An exposed β-strand edge beside a helix poses a twofold chemical problem: the strand offers backbone groups that need precisely aligned hydrogen-bond partners, while the helix mixes nonpolar side chains with charged ones. The target here, an isochorismatase-like domain-containing protein from Desulfobacterales, presents such a site. All structures and binding outcomes below are computed, not measured.

Target sequence: MKDTALLIIDIQNDYFPGGKMELENATGAAGNAAEILMHFRKKNLPVFHIQHESVHEGASFFLPGTKGQKINDRVKPLENETVLKKNFPNSFILTGLLEKLQKDKIKKIVLTGMMTFMCVDATARAAKDFGFHCTLIHDLR

Starting minibinder, 65 residues: MRLESKEDFDALLDFIIDNTFDIEEVFFSADGNTATVALKDGSTAVYRKTDDGRWELVRYTPPNQ

Backbone model:
Amino acid sequence: MKDTALLIIDIQNDYFPGGKMELENATGAAGNAAEILMHFRKKNLPVFHIQHESVHEGASFFLPGTKGQKINDRVKPLENETVLKKNFPNSFILTGLLEKLQKDKIKKIVLTGMMTFMCVDATARAAKDFGFHCTLIHDLR
Amino acid sequence: MRLESKEDFDALLDFIIDNTFDIEEVFFSADGNTATVALKDGSTAVYRKTDDGRWELVRYTPPNQ
């Protein structure tokens, strides 16, 4: 049971109303992620929050030091939960995620977050290549 | 793996967590009342939330391949 972790990818304020890259139904998707998060916390299962930071020239959202880059309060991390910053769609690149998952003896990953066909898909592919069993949870219609 | 109806949302989430080896994706509808479970063998199971809070299995589609 404790070999299963939740990865929450890029649920950050720029994807929400008033943000620089508002997504359709971001509030609903974050609500579903929050319910899953509360369930993992109840079961005392590990949680990893992935936070994107755009550092390339010309970037328009998730900029360092902005409110838009902060994790949305609906999935606010607890002190005992891991928060990793990434600069690429693949959450494993230069984040230490693989080492932390291996240290915790994680074998199974439940993935949720934003955007499905970008960072979530890129991270899921990498996790499978590393030998993790992955289930992706989407808030889609 | 047991596909039958689930007692509540916590039981549905437990089913998903306990069967990560067999479940590829889960799609929740925008109103939160339908969950489509896509299995790694290509089959799907659709659950719908009932008025009393259960998640009833309403469709199972075998693999096409």

The binder's first helix sets Phe9, Leu13 and Ile17 against the target helix, while its Asp10 and Asp14 pair with target Lys42 and Lys43. After a short loop, the binder's first strand runs alongside target residues 136 to 140. Each trial makes replacements in the best design so far, and only improvements are carried forward.

Trial 1. Following Asp14Asn and Phe28Ile, predicted binding is reduced. In the helix, Asn14 still reaches target His39 and Lys43, but the salt bridge to the lysine becomes a hydrogen bond. In the strand, Ile28 keeps contact with target Ile137 and adds Asn32, yet loses the backbone bond to Leu140. Either loss could be responsible.

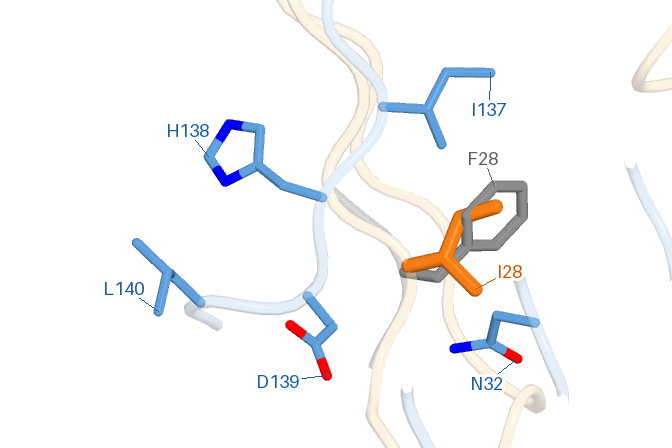
Phe28Ile near target Asn32, Ile137 and Leu140, with the old side chain gray, the new one orange and target residues blue. These views use one predicted model apiece and draw its polar contacts as dashes; the text goes by what most predictions agree on, which may be fewer bonds.

Trial 2. Ile23Leu with Glu24Lys is predicted to reduce affinity greatly compared with the best design so far. Loop residue Ile23 originally touches target Thr135, and strand residue Glu24 pairs with target Lys128. The variant cannot be placed reliably, so repulsion between the lysines is only a possible explanation.

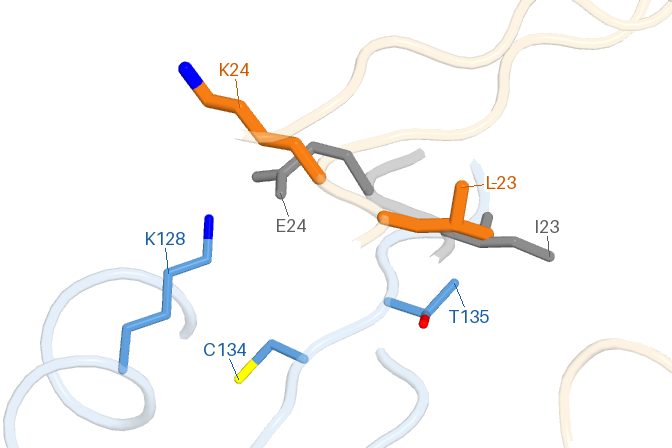
Ile23Leu and Glu24Lys near target Lys128, Cys134 and Thr135.

Trial 3. Assuming the binder acquires Leu13His and Ala30Ser, the complex is expected to be much less stable. Leu13 normally rests against target Ile36 and His39, and loop residue Ala30 against target Arg141. No dependable binding geometry emerges; polar histidine may fit poorly where leucine sits, although its effect is not isolated.

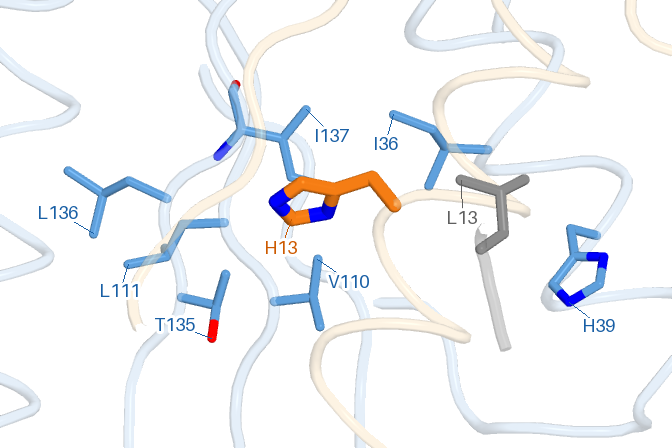
Leu13His, laid onto the earlier design's pose, near target Ile36, His39 and Ile137.

Trial 4. If Val26Ala goes ahead, the starting design is predicted to remain the better binder. This strand position keeps its backbone bonds to target Leu136 and His138, but binder Thr20 loses contact with target His133 and Cys134. Valine favors strand conformations more than alanine does, and may help hold this region in shape.

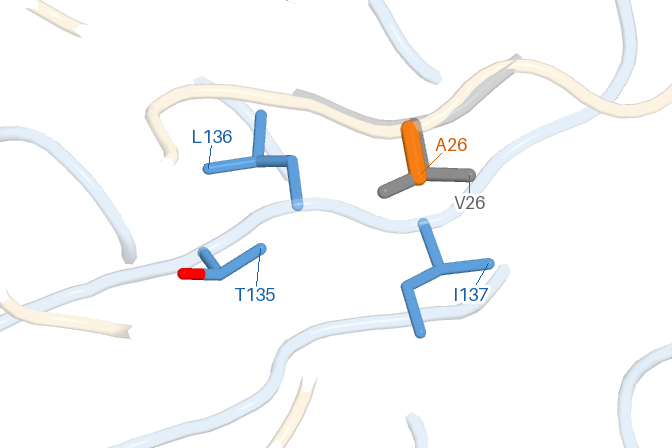
Val26Ala near target Thr135, Leu136 and Ile137.

Trial 5. Adding Glu25Leu and Phe28Tyr to the strand is expected to weaken binding. Leu25 touches target Leu136 and His138 but cannot reproduce glutamate's hydrogen bond to the histidine. Tyr28 stays against target Ile137 while losing the backbone bond to Leu140. The extra nonpolar contact apparently fails to compensate.

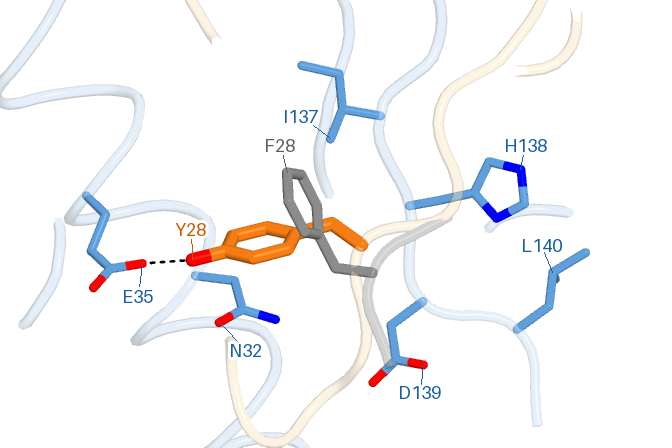
Phe28Tyr near target Asn32, Ile137 and Leu140.

Trial 6. For Phe21Ser with Ile23Ser, the affinity prediction is a decline. Near the helix end, Phe21 lies against target His133, which serine scarcely reaches. Ser23 keeps the backbone bond to target Thr135 but exchanges packing for another hydrogen bond. Shrinking both side chains probably sacrifices useful contact surface.

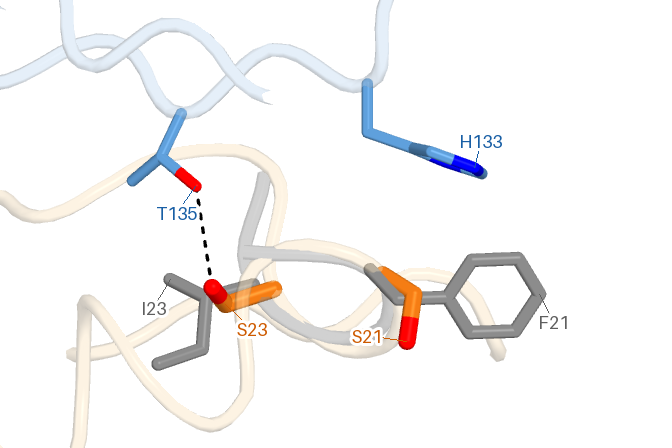
Phe21Ser and Ile23Ser near target His133 and Thr135.

Trial 7. Following Thr20Gln, modelled binding is reduced. This helix position gains a hydrogen bond to the backbone of target Ile109 but leaves His133 and Cys134. Binder Ile23 and Glu24 also lose their backbone bonds to target Thr135 and Leu136, suggesting that the longer side chain disturbs the neighboring strand pairing.

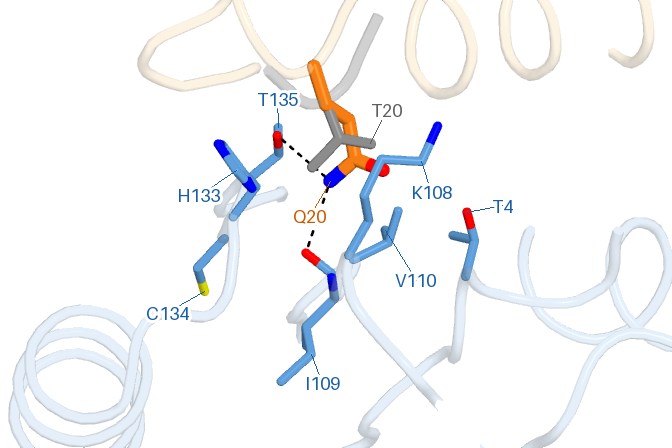
Thr20Gln near target Lys108, Ile109, His133 and Thr135.

Trial 8. Phe21Glu, compared with the best design so far, is predicted to enhance affinity. Glutamate preserves the contact with target His133 and adds a salt bridge to Lys108. The gain plausibly comes from meeting a nearby positive charge, which phenylalanine cannot neutralize, without giving up packing. Glu21 is carried forward.

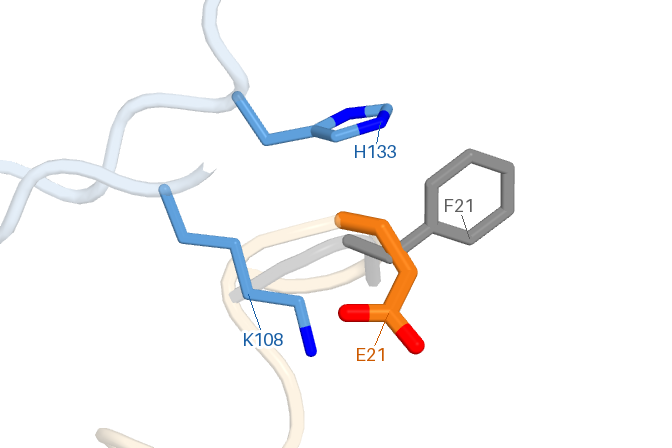
Phe21Glu near target Lys108 and His133.

Trial 9. Assuming the binder acquires Ile16Ser and Ala30Glu, the modelled complex is much less stable. Helix residue Ile16 only grazes target Thr135 and Ile137, while Ala30 touches target Arg141. The variant has no trustworthy placement, so contacts cannot explain the result, though losing isoleucine might loosen the binder's own core.

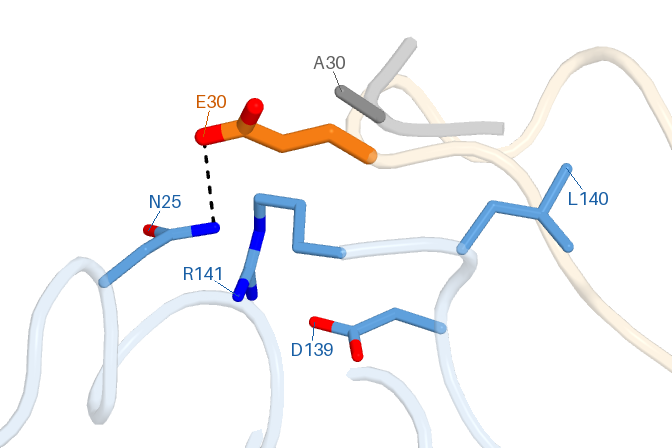
Ala30Glu near target Asn25, Asp139, Leu140 and Arg141.

Trial 10. If Leu13Asp goes ahead, the best design so far is predicted to be much the better binder. Aspartate still touches target Ile36 and His39 but brings a negative charge close to target Glu35. Binder Phe9 loses contact with that glutamate, and binder Asp10 with the histidine. Repulsion and the cost of partly burying a charge probably both contribute.

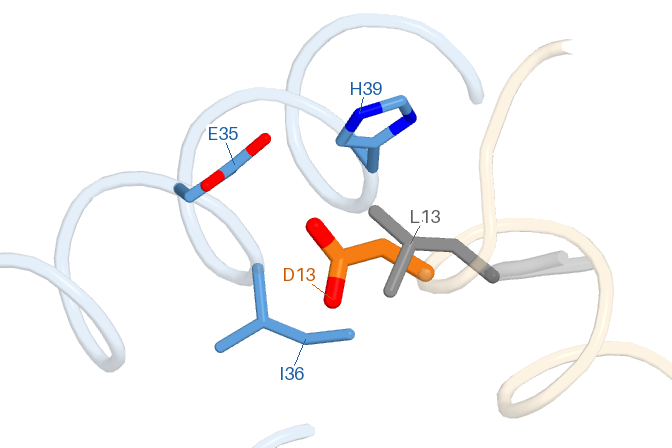
Leu13Asp near target Glu35, Ile36 and His39.

Trial 11. Adding Asp10Glu and Asp14His is expected to make binding much weaker. Glu10 retains the salt bridge to target Lys42, but His14 forms none with target Lys43. The hydrogen bonds that both aspartates make to target His39 also disappear. Dismantling this polar network is the likely cause.

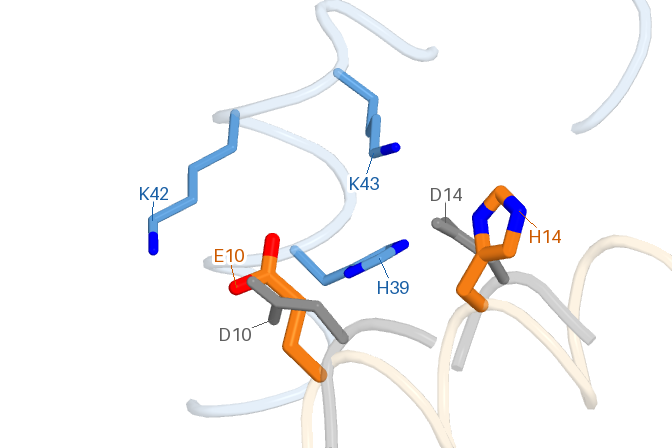
Asp10Glu and Asp14His near target His39, Lys42 and Lys43.

Trial 12. For Phe28His with Ala30Ser, computed affinity declines. His28 touches target Asn32 instead of Ile137 and loses the backbone bond to Leu140. Ser30 gives up alanine's contact with target Arg141 and only brushes nearby residues. Together they seem to loosen this end of the strand.

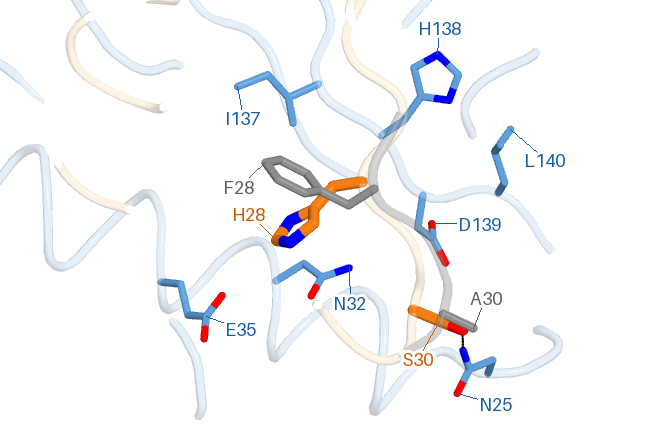
Phe28His and Ala30Ser near target Asn32, Ile137 and Leu140.

Trial 13. Following Ile17Tyr and Phe28Tyr, predicted binding is greatly reduced. Beforehand, Ile17 nestles among target Thr4, Phe40 and Leu45, and Phe28 meets target Ile137. Afterward, the binder's position is uncertain. Tyrosine may be too bulky at position 17, but Tyr28 has also appeared in an earlier decline.

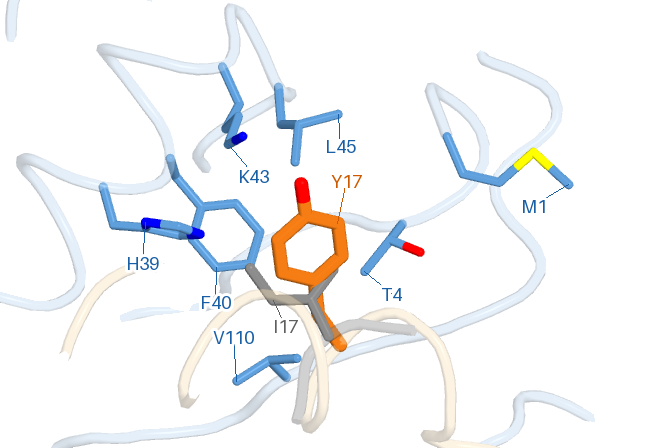
Ile17Tyr near target Thr4, Phe40 and Leu45.

Trial 14. Asp10Glu with Thr20Val is predicted to enhance affinity over the best design so far. Glu10 keeps its salt bridge to target Lys42 and still touches His39, though without the hydrogen bond. Val20 retains threonine's contacts and adds packing against target Cys134 and Thr135. A methyl in place of a hydroxyl may suit this site, although neither replacement is tested alone. Both are carried forward.

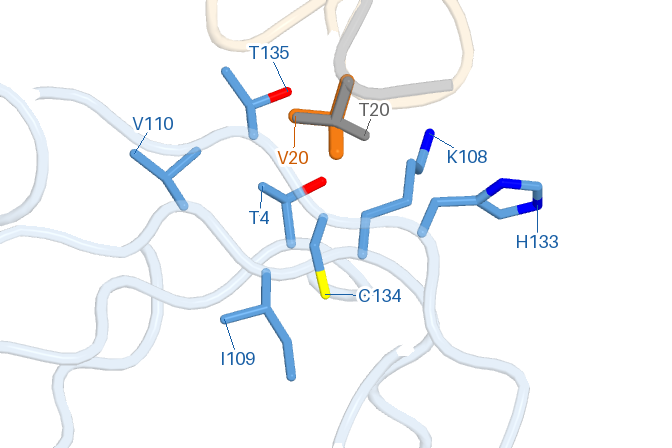
Thr20Val near target Lys108, His133, Cys134 and Thr135.

Trial 15. Assuming the binder acquires Ile17Val and Val20Thr, the complex is expected to be less stable. The shorter Val17 no longer reaches target Leu45, and Thr20 loses packing against target Thr135 while keeping its backbone bond. Both changes plausibly thin the nonpolar contact along the helix.

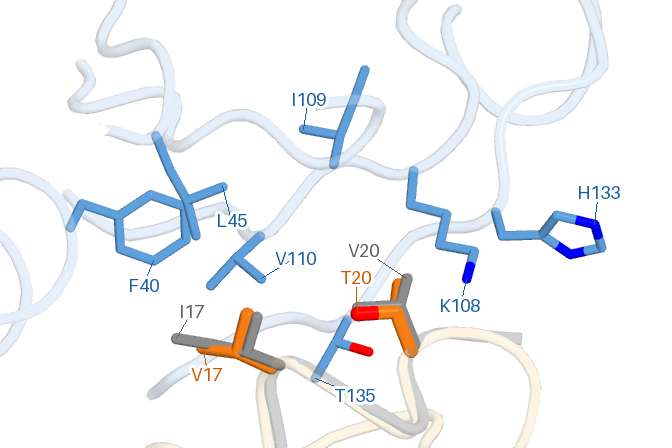
Ile17Val and Val20Thr near target Phe40, Leu45, His133 and Thr135.

Trial 16. If Glu24Ala and Gly32Ser go ahead, the best design so far is predicted to be outperformed. Ala24 keeps the backbone bond to target Leu136 but gives up the salt bridge to Lys128, and binder Glu21 loses its bridge to target Lys108. Loop position 32 makes no lasting target contact before or after. Nearby, however, binder Ala30 gains a hydrogen bond to the backbone of target Leu140, as do binder Ser29 and Asp31 to that of target Arg141. This extended pairing may outweigh the lost salt bridges, though which replacement produces it is unclear. Both are carried forward.

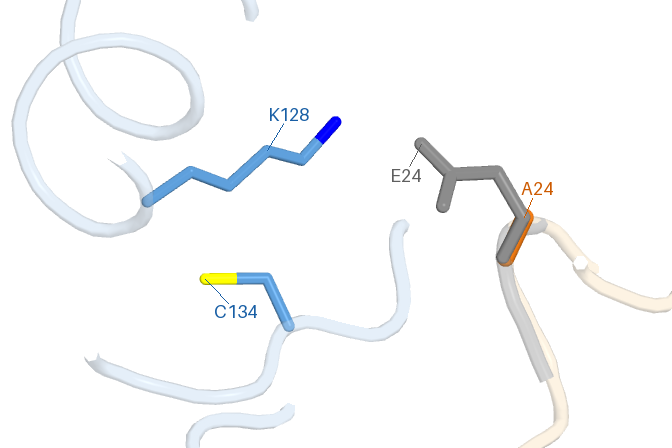
Glu24Ala near target Lys128 and Cys134.

Trial 17. Adding Glu10Gln and Ile23Leu is expected to make binding much weaker. Neutral Gln10 touches target His39 but loses the salt bridge to Lys42. Leu23 preserves isoleucine's contacts with target Thr135, while binder Val20 and Val26 lose packing against target Thr135 and Ile137, respectively. Lost charge and altered shape could each matter.

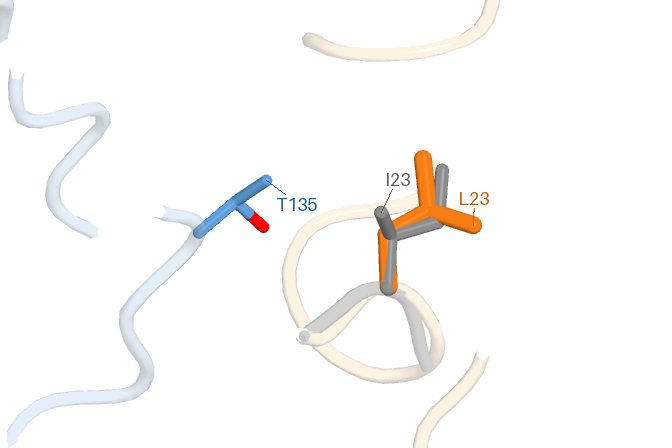
Ile23Leu near target Thr135.

Trial 18. For Glu10Tyr, the affinity prediction is a steep decline. Tyrosine maintains contact with target His39 but cannot form the salt bridge to Lys42, and binder Ile17 slips away from target Leu45. This single replacement suggests that aromatic bulk is no substitute for negative charge here.

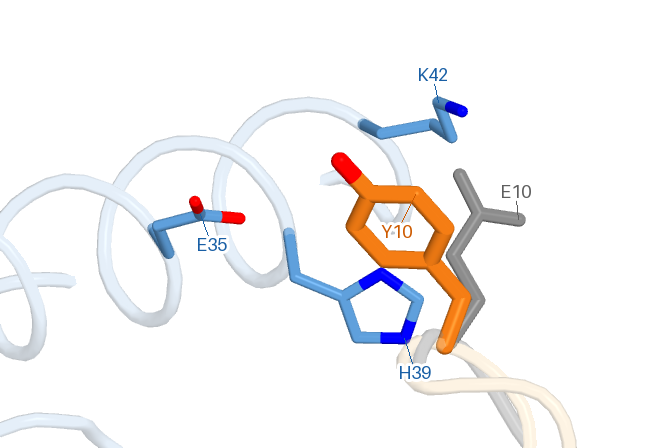
Glu10Tyr near target Glu35, His39 and Lys42.

The best design overall comes from trial 16 and carries Asp10Glu, Thr20Val, Phe21Glu, Glu24Ala and Gly32Ser. It is predicted to bind far better than the starting design, and its interface is modelled with confidence.

Final sequence: MRLESKEDFEALLDFIIDNVEDIAEVFFSADSNTATVALKDGSTAVYRKTDDGRWELVRYTPPNQ

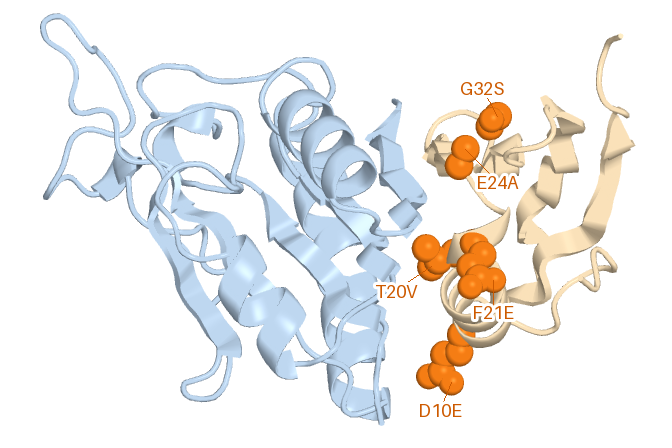
The whole final complex, with the target pale blue, the binder pale orange and side chains that differ from the start as orange spheres.

Along the binder's helix, the predictions favor aliphatic side chains bordered by acids. Leu13 covers target Ile36 and His39, Ile17 reaches target Phe40 and Leu45, and compact Val20 fits against target residues 133 to 135. Acids at binder positions 10 and 14 meet target Lys42 and Lys43, while Glu21 lies against target Lys108 and His133. The predictions disfavor aspartate at 13, glutamine at 20 and loss of charge at 10; paired replacements also caution against resizing Ile17 or removing the acid at 14.

Along the binder's strand and adjoining loops, the predictions favor backbone hydrogen bonding that extends from target Thr135 to Arg141. Binder Ile23, Val26 and Phe28 supply nonpolar support, and Glu25 hydrogen-bonds to target His138. Position 24 can do without its charge, although the variant with lysine there fares badly. Every variant lacking Ile23 or Phe28 also falls behind, always alongside another replacement. Above all, the modelled interface argues against gaining a side-chain contact at the expense of backbone pairing.